A methionine in a hydrophobic helix near the C-terminus marked the middle of the binding site on the target, an RNA polymerase sigma-70 factor. Leucines and phenylalanines surrounded it, with charged residues farther out. The binder was a minibinder of 68 residues with three helices.

Target sequence: MGVFVRDIKGLLESVSVDNRGAFECFYNLYYDQVFRFAYYCLGEKEACREVVTDVFFSVWQSRKRLKDIDNIDTYLYISVRNESFRFQARNKDLNRVSLNELLPLMEEEDEGSPEEHLELKEMREMLDKAIDELPEKCRLVFLMSREEGLKTKEIAEILSVQESTVRVQMKIAIEKLVARLKPSFPNISFSLLLMFIFNVIYRSA

Starting binder sequence: QKFGISEEKFFKRYAKELIELLAKDDDDVDVDDIEFKGGATPADLLFAKFFKKFLRFSNDDIAELLNQ

Predicted complex (target, then binder):
């Protein structure tokens, strides 16, 4: 029997009064989201494990304030960004790892013929490589929008930049992705290519 | 590398899934206020609804993106 976690405010209130069982529930509920965002920032799994630990430790240390948080997702994203920044400052040698190493675990499959299956995989691999080749700032903005569903204002808040900066970075990311992909998709209109670029959001039915 | 996928198959794969997802959701989004240079195509309108509803772009963001 699954636990009802639709009452997030109640969960946060319980954590804020030192309920360790509620914190464990909170941890399990948000672990994958926190890890995923850390990976967008850091690109290396061991670094992510350390940052995730630091994030949840910080949440517990600040638990008295959790009941007053209006948007827990935004709070966690800011915490991940801050801990990732601290980690990067300590570990300047960190090399970013390709998102392709994580995404195959979430693969979708629904075509008929083996030839169509292979072509779709090659198309997906080309997109993932193009994303990995984006400049860091626009790549992060793009992933926050596509993978996390964050609005321009939310991204601006999390990254401590103006909304106009977010819009410029998103435009740069889209232009670079289209320029990289369009030669391989000569028969596909701009709007359809953008739908392919953003299609990953709906990996589950 | 060049992919041979036709626009029809591409639409069936990516645009049709989007159309079906939009049809499942009760909330329709209004994109009539978006200024398109030279007028909006049906594909532009579909894309605008997708960006607004699922990627949470504002109408201004969508206009800036599509009217480059």
């Amino acid at each position: 029997m699954g636990v009802f976690v639709r009452d997030i405010k109640g969960l946060l209130e319980s954590v804020s009064v030192d309920n360790r069982g509620a914190f464990e529930c909170f941890y399990n509920l948000y672990y994958d989201q926190v890890f995923r965002f850390a990976y967008y920032c850091l690109g290396e799994k061991e670094a992510c494990r350390e940052v995730v630990t630091d994030v949840f430790f910080s949440v517990w240390q600040s638990r008295k304030r959790l009941k007053d948080i209006d948007n827990i997702d935004t709070y966690l994203y800011i915490s991940v960004r801050n801990e990732s920044f601290r980690f990067q400052a300590r570990n300047k040698d960190l090399n970013r790892v390709s998102l392709n190493e994580l995404l195959p675990l979430m693969e979708e499959e629904d075509e008929g013929s083996p030839e169509e299956h292979l072509e779709l995989k090659e198309m997906r691999e080309m997109l993932d490589k193009a994303i990995d080749e984006l400049p860091e700032k626009c790549r992060l903005v793009f992933l926050m929008s596509r993978e996390e569903g964050l609005k321009t204002k939310e991204i601006a808040e999390i990254l401590s930049v103006q909304e106009s900066t977010v819009r410029v970075q998103m435009k740069i990311a889209i232009e670079k992705l289209v320029a990289r992909l369009k030669p391989s998709f000569p028969n596909i209109s701009f709007s359809l290519l953008l739908m392919f670029i953003f299609n990953v959001i709906y990996r589950s039915a | 590398q060049k992919f041979g996928i036709s626009e029809e198959k591409f639409f069936k794969r990516y645009a049709k899934e989007l159309i079906e997802l939009l049809a499942k959701d009760d909330d329709d989004v209004d994109v009539d206020d978006i200024e398109f240079k030279g007028g909006a195509t049906p594909a532009d309108l579909l894309f605008a609804k997708f960006f607004k509803k699922f990627l949470r772009f504002s109408n201004d963001d969508i206009a800036e993106l599509l009217n480059q």

That methionine was M195. All target residues named here are numbered above 100, and all mutations were in the binder. Each variant was built on and compared with the baseline, the best design up to that point. The structures, and every verdict on whether binding rose, fell or held steady, came from computation rather than measurement.

## Variant 1: F3G and I5V

The combination of F3G and I5V ranked worse than the starting design. In the binder's N-terminal loop, F3 had nestled among target E119, E122, M123, M126, S184 and F185, while I5 only grazed E119 and I188. The variant could not be placed reliably on the target. Removing the ring probably mattered more than trimming I5, although the mutations were not separated.

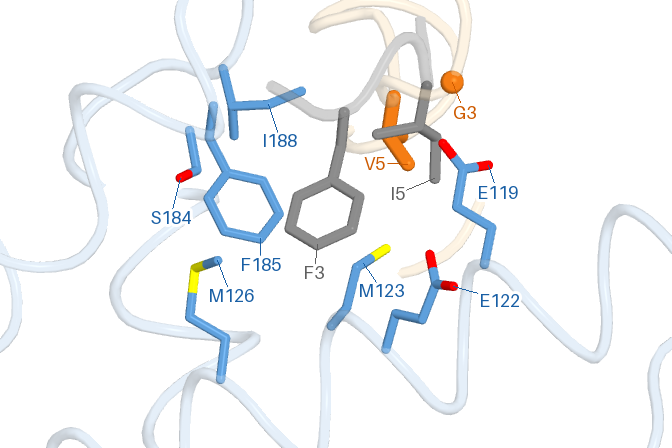
F3G and I5V are laid onto the earlier pose near target E119, M123, F185 and I188, with old side chains gray, new ones orange and target residues blue. These views use one predicted model apiece and draw its polar contacts as dashes; the discussion ignores those that don't recur across predictions.

## Variant 2: A15I and Q68K

With A15I and Q68K, the design came out behind in the prediction. A15 in helix 1 had lightly touched target M195, and the terminal Q68 had donated a hydrogen bond to target E175. No trustworthy complex emerged, so crowding by the bulkier isoleucine remained only a possible explanation.

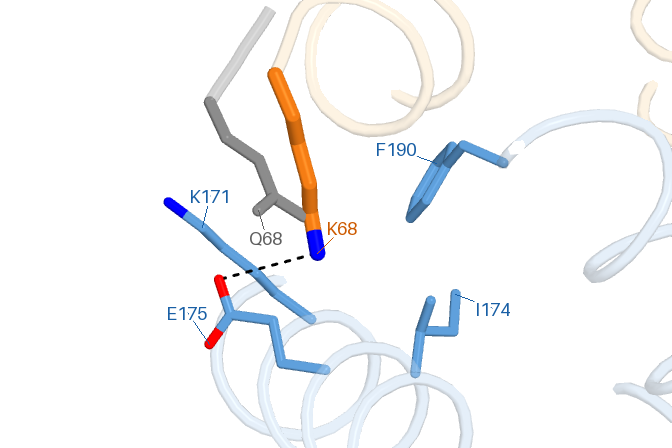
Q68K is shown with target K171, I174, E175 and F190.

## Variant 3: Y14Q and R56K

Together, Y14Q and R56K were predicted to diminish binding. Y14 in helix 1 had rested against target M123, F196 and N199, and the loop residue R56 against K151. The new arrangement was uncertain. Lysine preserved the positive charge, which made the loss of aromatic surface at position 14 the likelier cause.

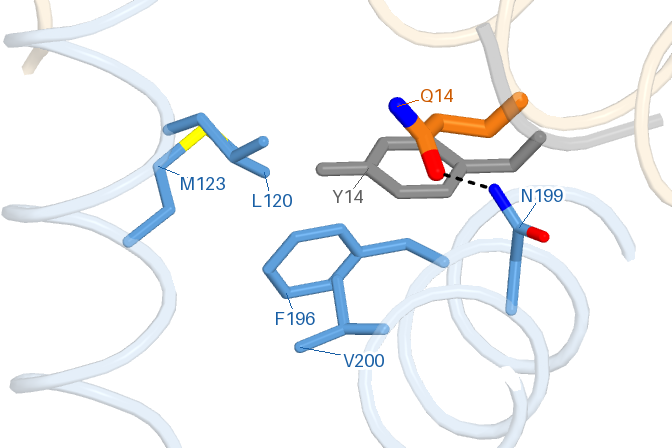
Y14Q is shown with target L120, M123, F196 and N199.

## Variant 4: F3L and E7P

The pair F3L and E7P ranked worse, and its position on the target was unresolved. Leucine offered less surface than the F3 ring had presented to target M123 and F185. E7 in helix 1 had lain along I188 and L192 and hydrogen-bonded to the backbone of S189, which a proline side chain cannot do. Either change could have contributed.

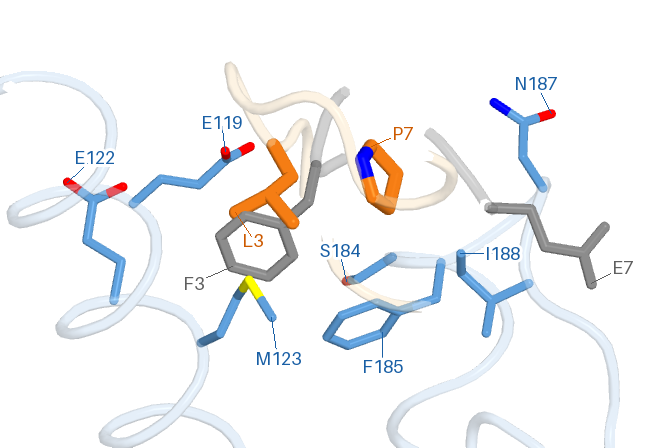
F3L and E7P are laid onto the earlier pose beside target M123, F185, N187 and I188.

## Variant 5: F47Y

On its own, F47Y was predicted to be damaging. F47 in helix 2 had contacted target L194 and M195. The variant gave no dependable model, but the added hydroxyl may have been too bulky or too polar for that nonpolar patch.

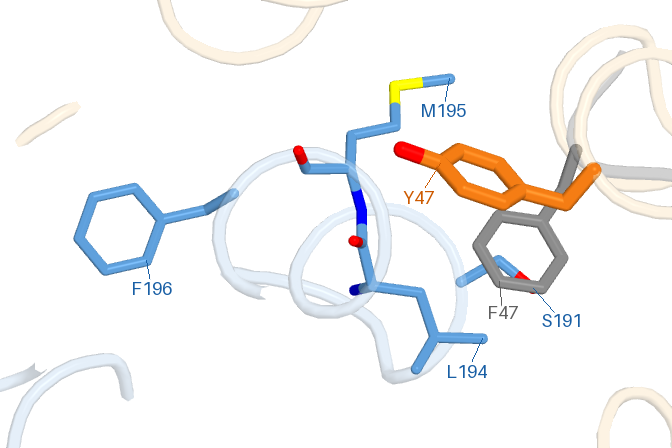
F47Y is shown with target S191, L194, M195 and F196.

## Variant 6: Y14T

The single mutation Y14T came out behind the starting design in the prediction, with no well-defined complex. A short, branched threonine probably could not span target M123, F196 and N199 as tyrosine had, and it is also less suited to a helix. Like the glutamine variant, this pointed to a need for the ring.

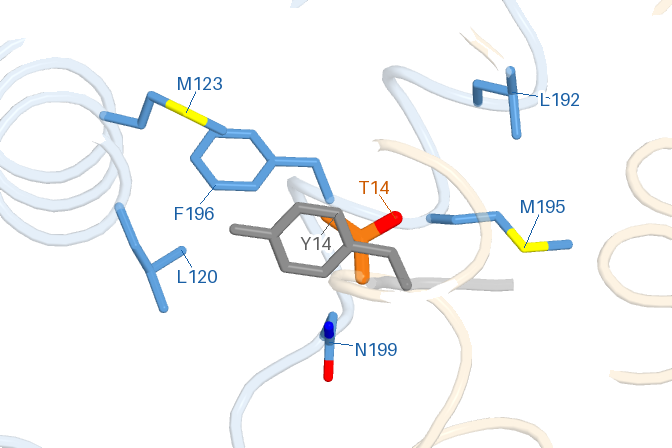
Y14T is shown with target M123, M195, F196 and N199.

## Variant 7: F47M

F47M ranked far better and became the baseline. Methionine retained the contacts with target L194 and M195 and also reached S191. Elsewhere, binder F57 met target K171, D61 formed a salt bridge with that lysine, and Q68 settled against F190. A flexible, unbranched chain plausibly fitted where the rings of phenylalanine and tyrosine were awkward, letting the binder's C-terminal portion seat more closely.

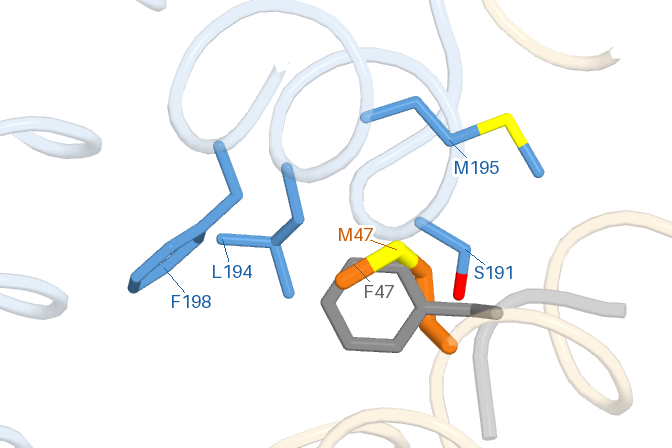
F47M is shown with target S191, L194, M195 and F198.

## Variant 8: F3Q and F57D

Introducing F3Q and F57D was predicted to diminish binding sharply. F3 had occupied the patch around target M123, and the loop residue F57 had leaned on R167, M170 and K171. No credible placement was found. Exchanging rings for polar groups presumably weakened both ends of the interface, despite the positive charges available to aspartate.

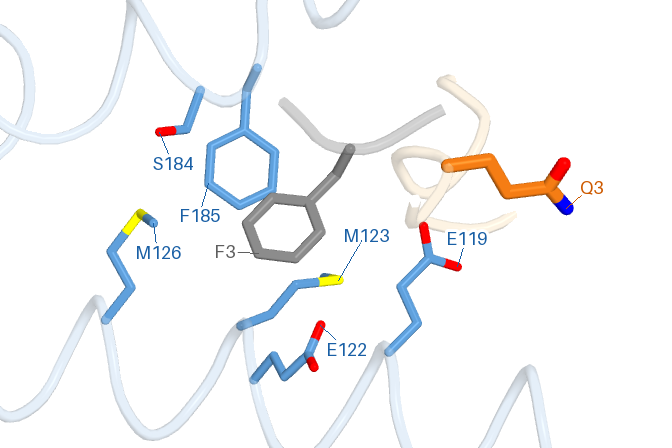
F3Q is laid onto the earlier pose among target E122, M123, M126 and F185.

## Variant 9: E7V and F11I

The variant carrying E7V and F11I fell far behind in the prediction. V7 touched target M123, F185 and I188 but lacked glutamate's hydrogen bond to S189. In the same helix, I11 kept L192 and traded M195 for F196. The binder's N-terminal loop also lost hydrogen bonds to E119, E122 and S184. These losses apparently outweighed a new salt bridge between binder D61 and target R167.

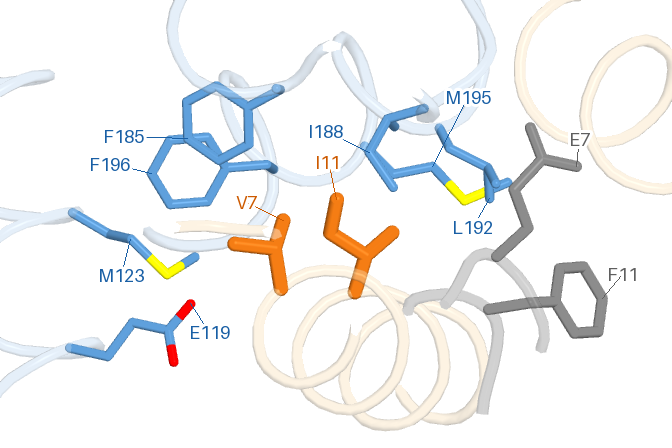
E7V and F11I are shown near target F185, I188, L192 and M195, with the old binder laid onto the new pose.

## Variant 10: F51L and D61E

F51L with D61E was predicted to be advantageous, and both joined M47 in the baseline. F51 in helix 2 had contacted target I174, L194 and F198, whereas leucine merely brushed I174. In helix 3, the longer E61 paired with R167 instead of K171, and binder R56 no longer sat close to the like-charged R167. Better charge pairing may have offset the reduced packing, which included a lost contact between binder A43 and target S191, but neither mutation was tested alone.

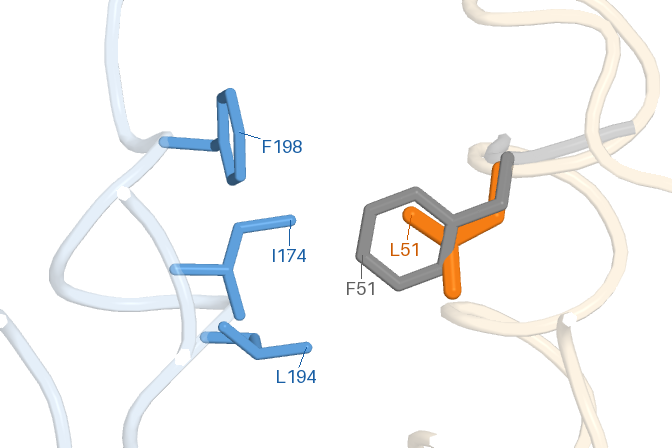
F51L is shown with target I174, L194 and F198.

## Variant 11: F3W and L65E

Combining F3W with L65E gave a design that ranked far worse and had no reliable binding geometry. Tryptophan may have been too large for the space F3 filled beside target M123 and F185. L65 in helix 3 had covered I174 and F190, a nonpolar surface unlikely to suit glutamate.

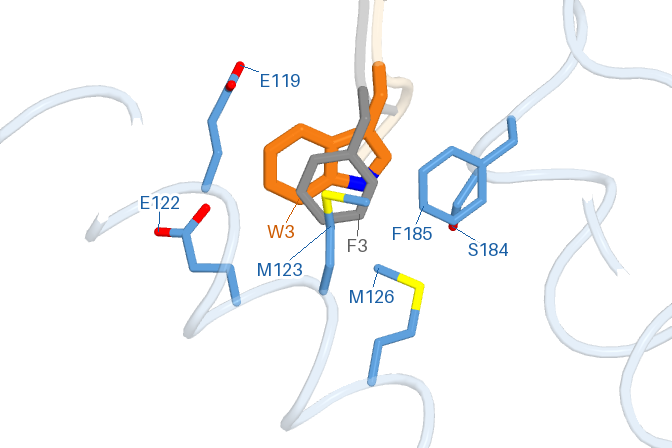
F3W is shown with target E119, M123, M126 and F185.

## Variant 12: D44L and L66H

D44L and L66H were jointly predicted to be highly damaging. L44 in helix 2 still touched target S191 but could not accept a hydrogen bond as aspartate had. H66 in helix 3 kept little of leucine's contact with F190. Binder Q1 and F3 also lost their hydrogen bonds to the target, suggesting that the disturbance spread, although K9 gained packing against E116.

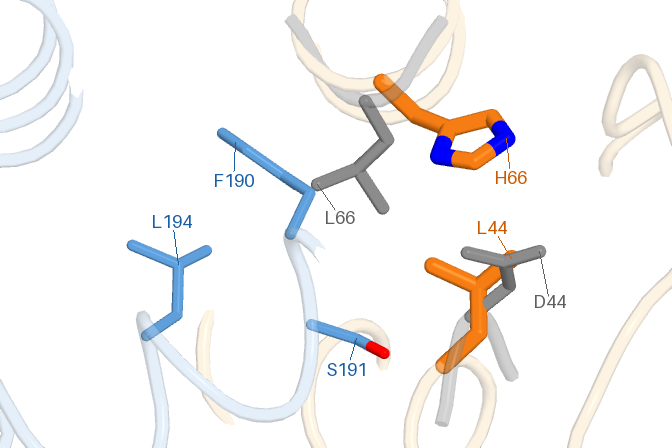
L66H and D44L are shown with target F190, S191 and L194.

## Variant 13: E17F and L18F

The neighbouring mutations E17F and L18F were predicted to boost binding, and both entered the baseline. In helix 1, E17 had scarcely reached target N199 and V200, whereas F17 lay against Y202. F18 kept leucine's contact with M195 and extended to F198 and N199. Binder L51 also met L194. Broader coverage of the hydrophobic helix probably repaid the loss of a salt bridge between binder R13 and target D110, though each ring's share was unknown.

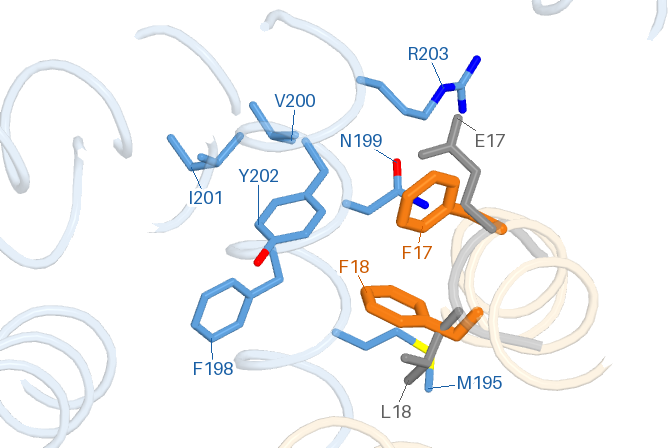
E17F and L18F are shown with target M195, F198, N199 and Y202.

## Variant 14: M47L

M47L ranked worse than the baseline. Leucine reached target S191, L194 and M195, as methionine had, and added F198. However, the binder shifted: L51 moved from target L194 to F198, L55 left M170, and F57 left K171. As with the aromatic residues at this position, shape seemed to matter more than hydrophobicity alone.

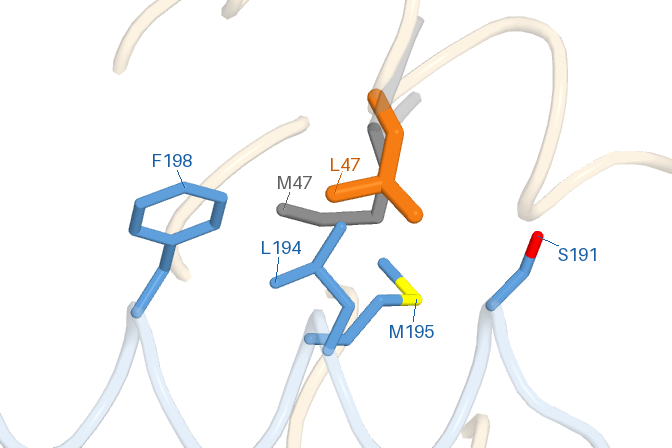
M47L is shown with target S191, L194, M195 and F198.

## Variant 15: F50L and F57L

The prediction put F50L with F57L behind the baseline. In helix 2, L50 kept target F198 but exchanged Y202 for L150, while L57 touched R167 in place of M170 and K171. The binder moved, and its E61 lost the salt bridge to R167. The smaller leucines perhaps could not maintain the original seating.

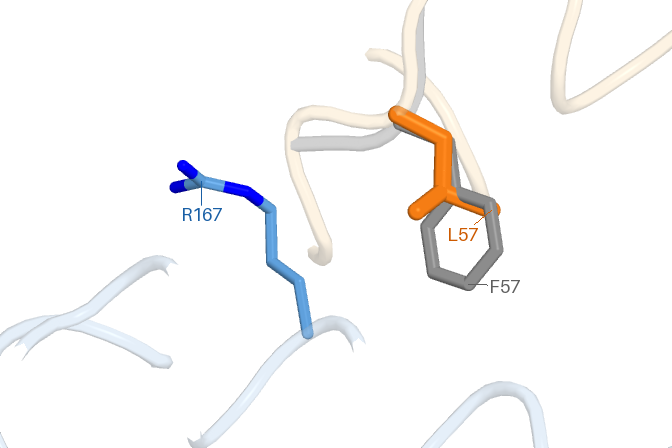
F57L is shown beside target R167, with the old binder laid onto the new pose.

## Variant 16: F11E and R13P

With F11E and R13P, predicted binding diminished greatly. E11 stayed against target L192 but lost M195, and P13 gave up arginine's contact with L120 for a glancing one with N199. Binder E7 also lost its hydrogen bond to S189. A charge on a nonpolar surface and a proline within helix 1 were both plausible causes.

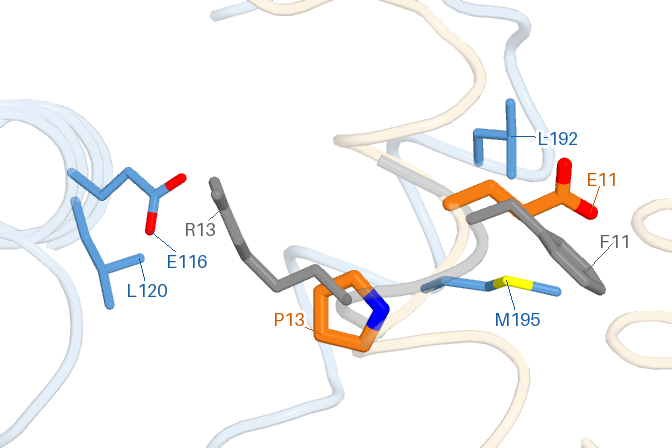
F11E and R13P are shown with target E116, L120, L192 and M195.

## Variant 17: F11M and L65R

F11M together with L65R ranked far worse. In a shifted complex, M11 contacted target L105 and L192 but not M195. R65 formed a salt bridge with E175, yet abandoned I174 and F190 and approached the positive K171. Binder Q68 lost its hydrogen bond to E175, and L51 left L194. The new ion pair was apparently poor compensation.

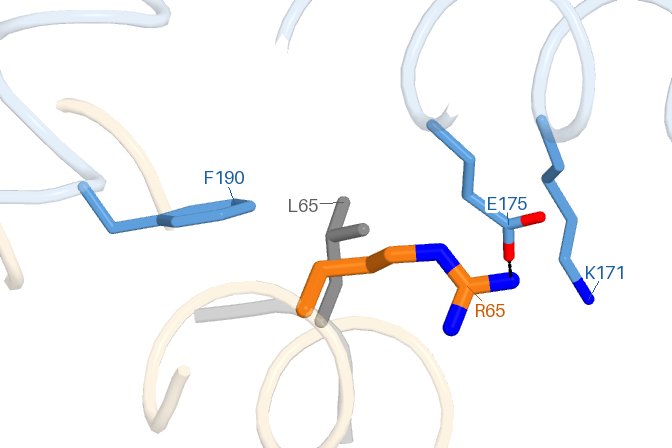
L65R is shown with target K171, E175 and F190, with the old binder laid onto the new pose.

## The resulting design

The best design was variant 13, which carried E17F, L18F, F47M, F51L and D61E. It ranked far better than the start, and its interface was predicted with confidence.

Final binder sequence: QKFGISEEKFFKRYAKFFIELLAKDDDDVDVDDIEFKGGATPADLLMAKFLKKFLRFSNDEIAELLNQ

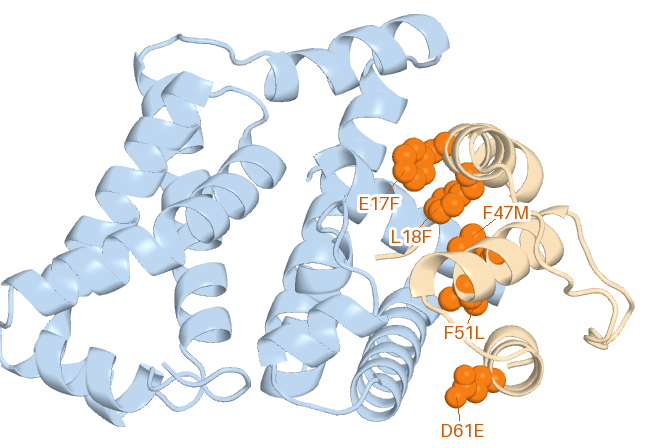
The whole final complex is shown with the target pale blue, the binder pale orange and the side chains that differ from the start as orange spheres.

The predictions favored a binder that enclosed the target's hydrophobic helix around M195. Helix 1 supplied an aromatic face of F10, F11, Y14, F17 and F18, while helix 2 supplied L46, M47 and F50. The clearest evidence came from single mutations: flexible methionine outranked phenylalanine, tyrosine and leucine at position 47, and tyrosine outranked threonine at position 14.

Preferences elsewhere rested on paired mutations and were less certain. The better designs kept binder F3 beside target M123 and F185, F57 against M170, and leucines at 65 and 66 over F190. Around this core, binder E7 and D44 hydrogen-bonded to target S189 and S191, and E61 paired with R167. The predictions argued against replacing the phenylalanines at 3, 11 and 57, putting a charge at 11 or 65, introducing proline into helix 1, or exchanging the hydrogen-bonding acids at 7 and 44 for nonpolar side chains.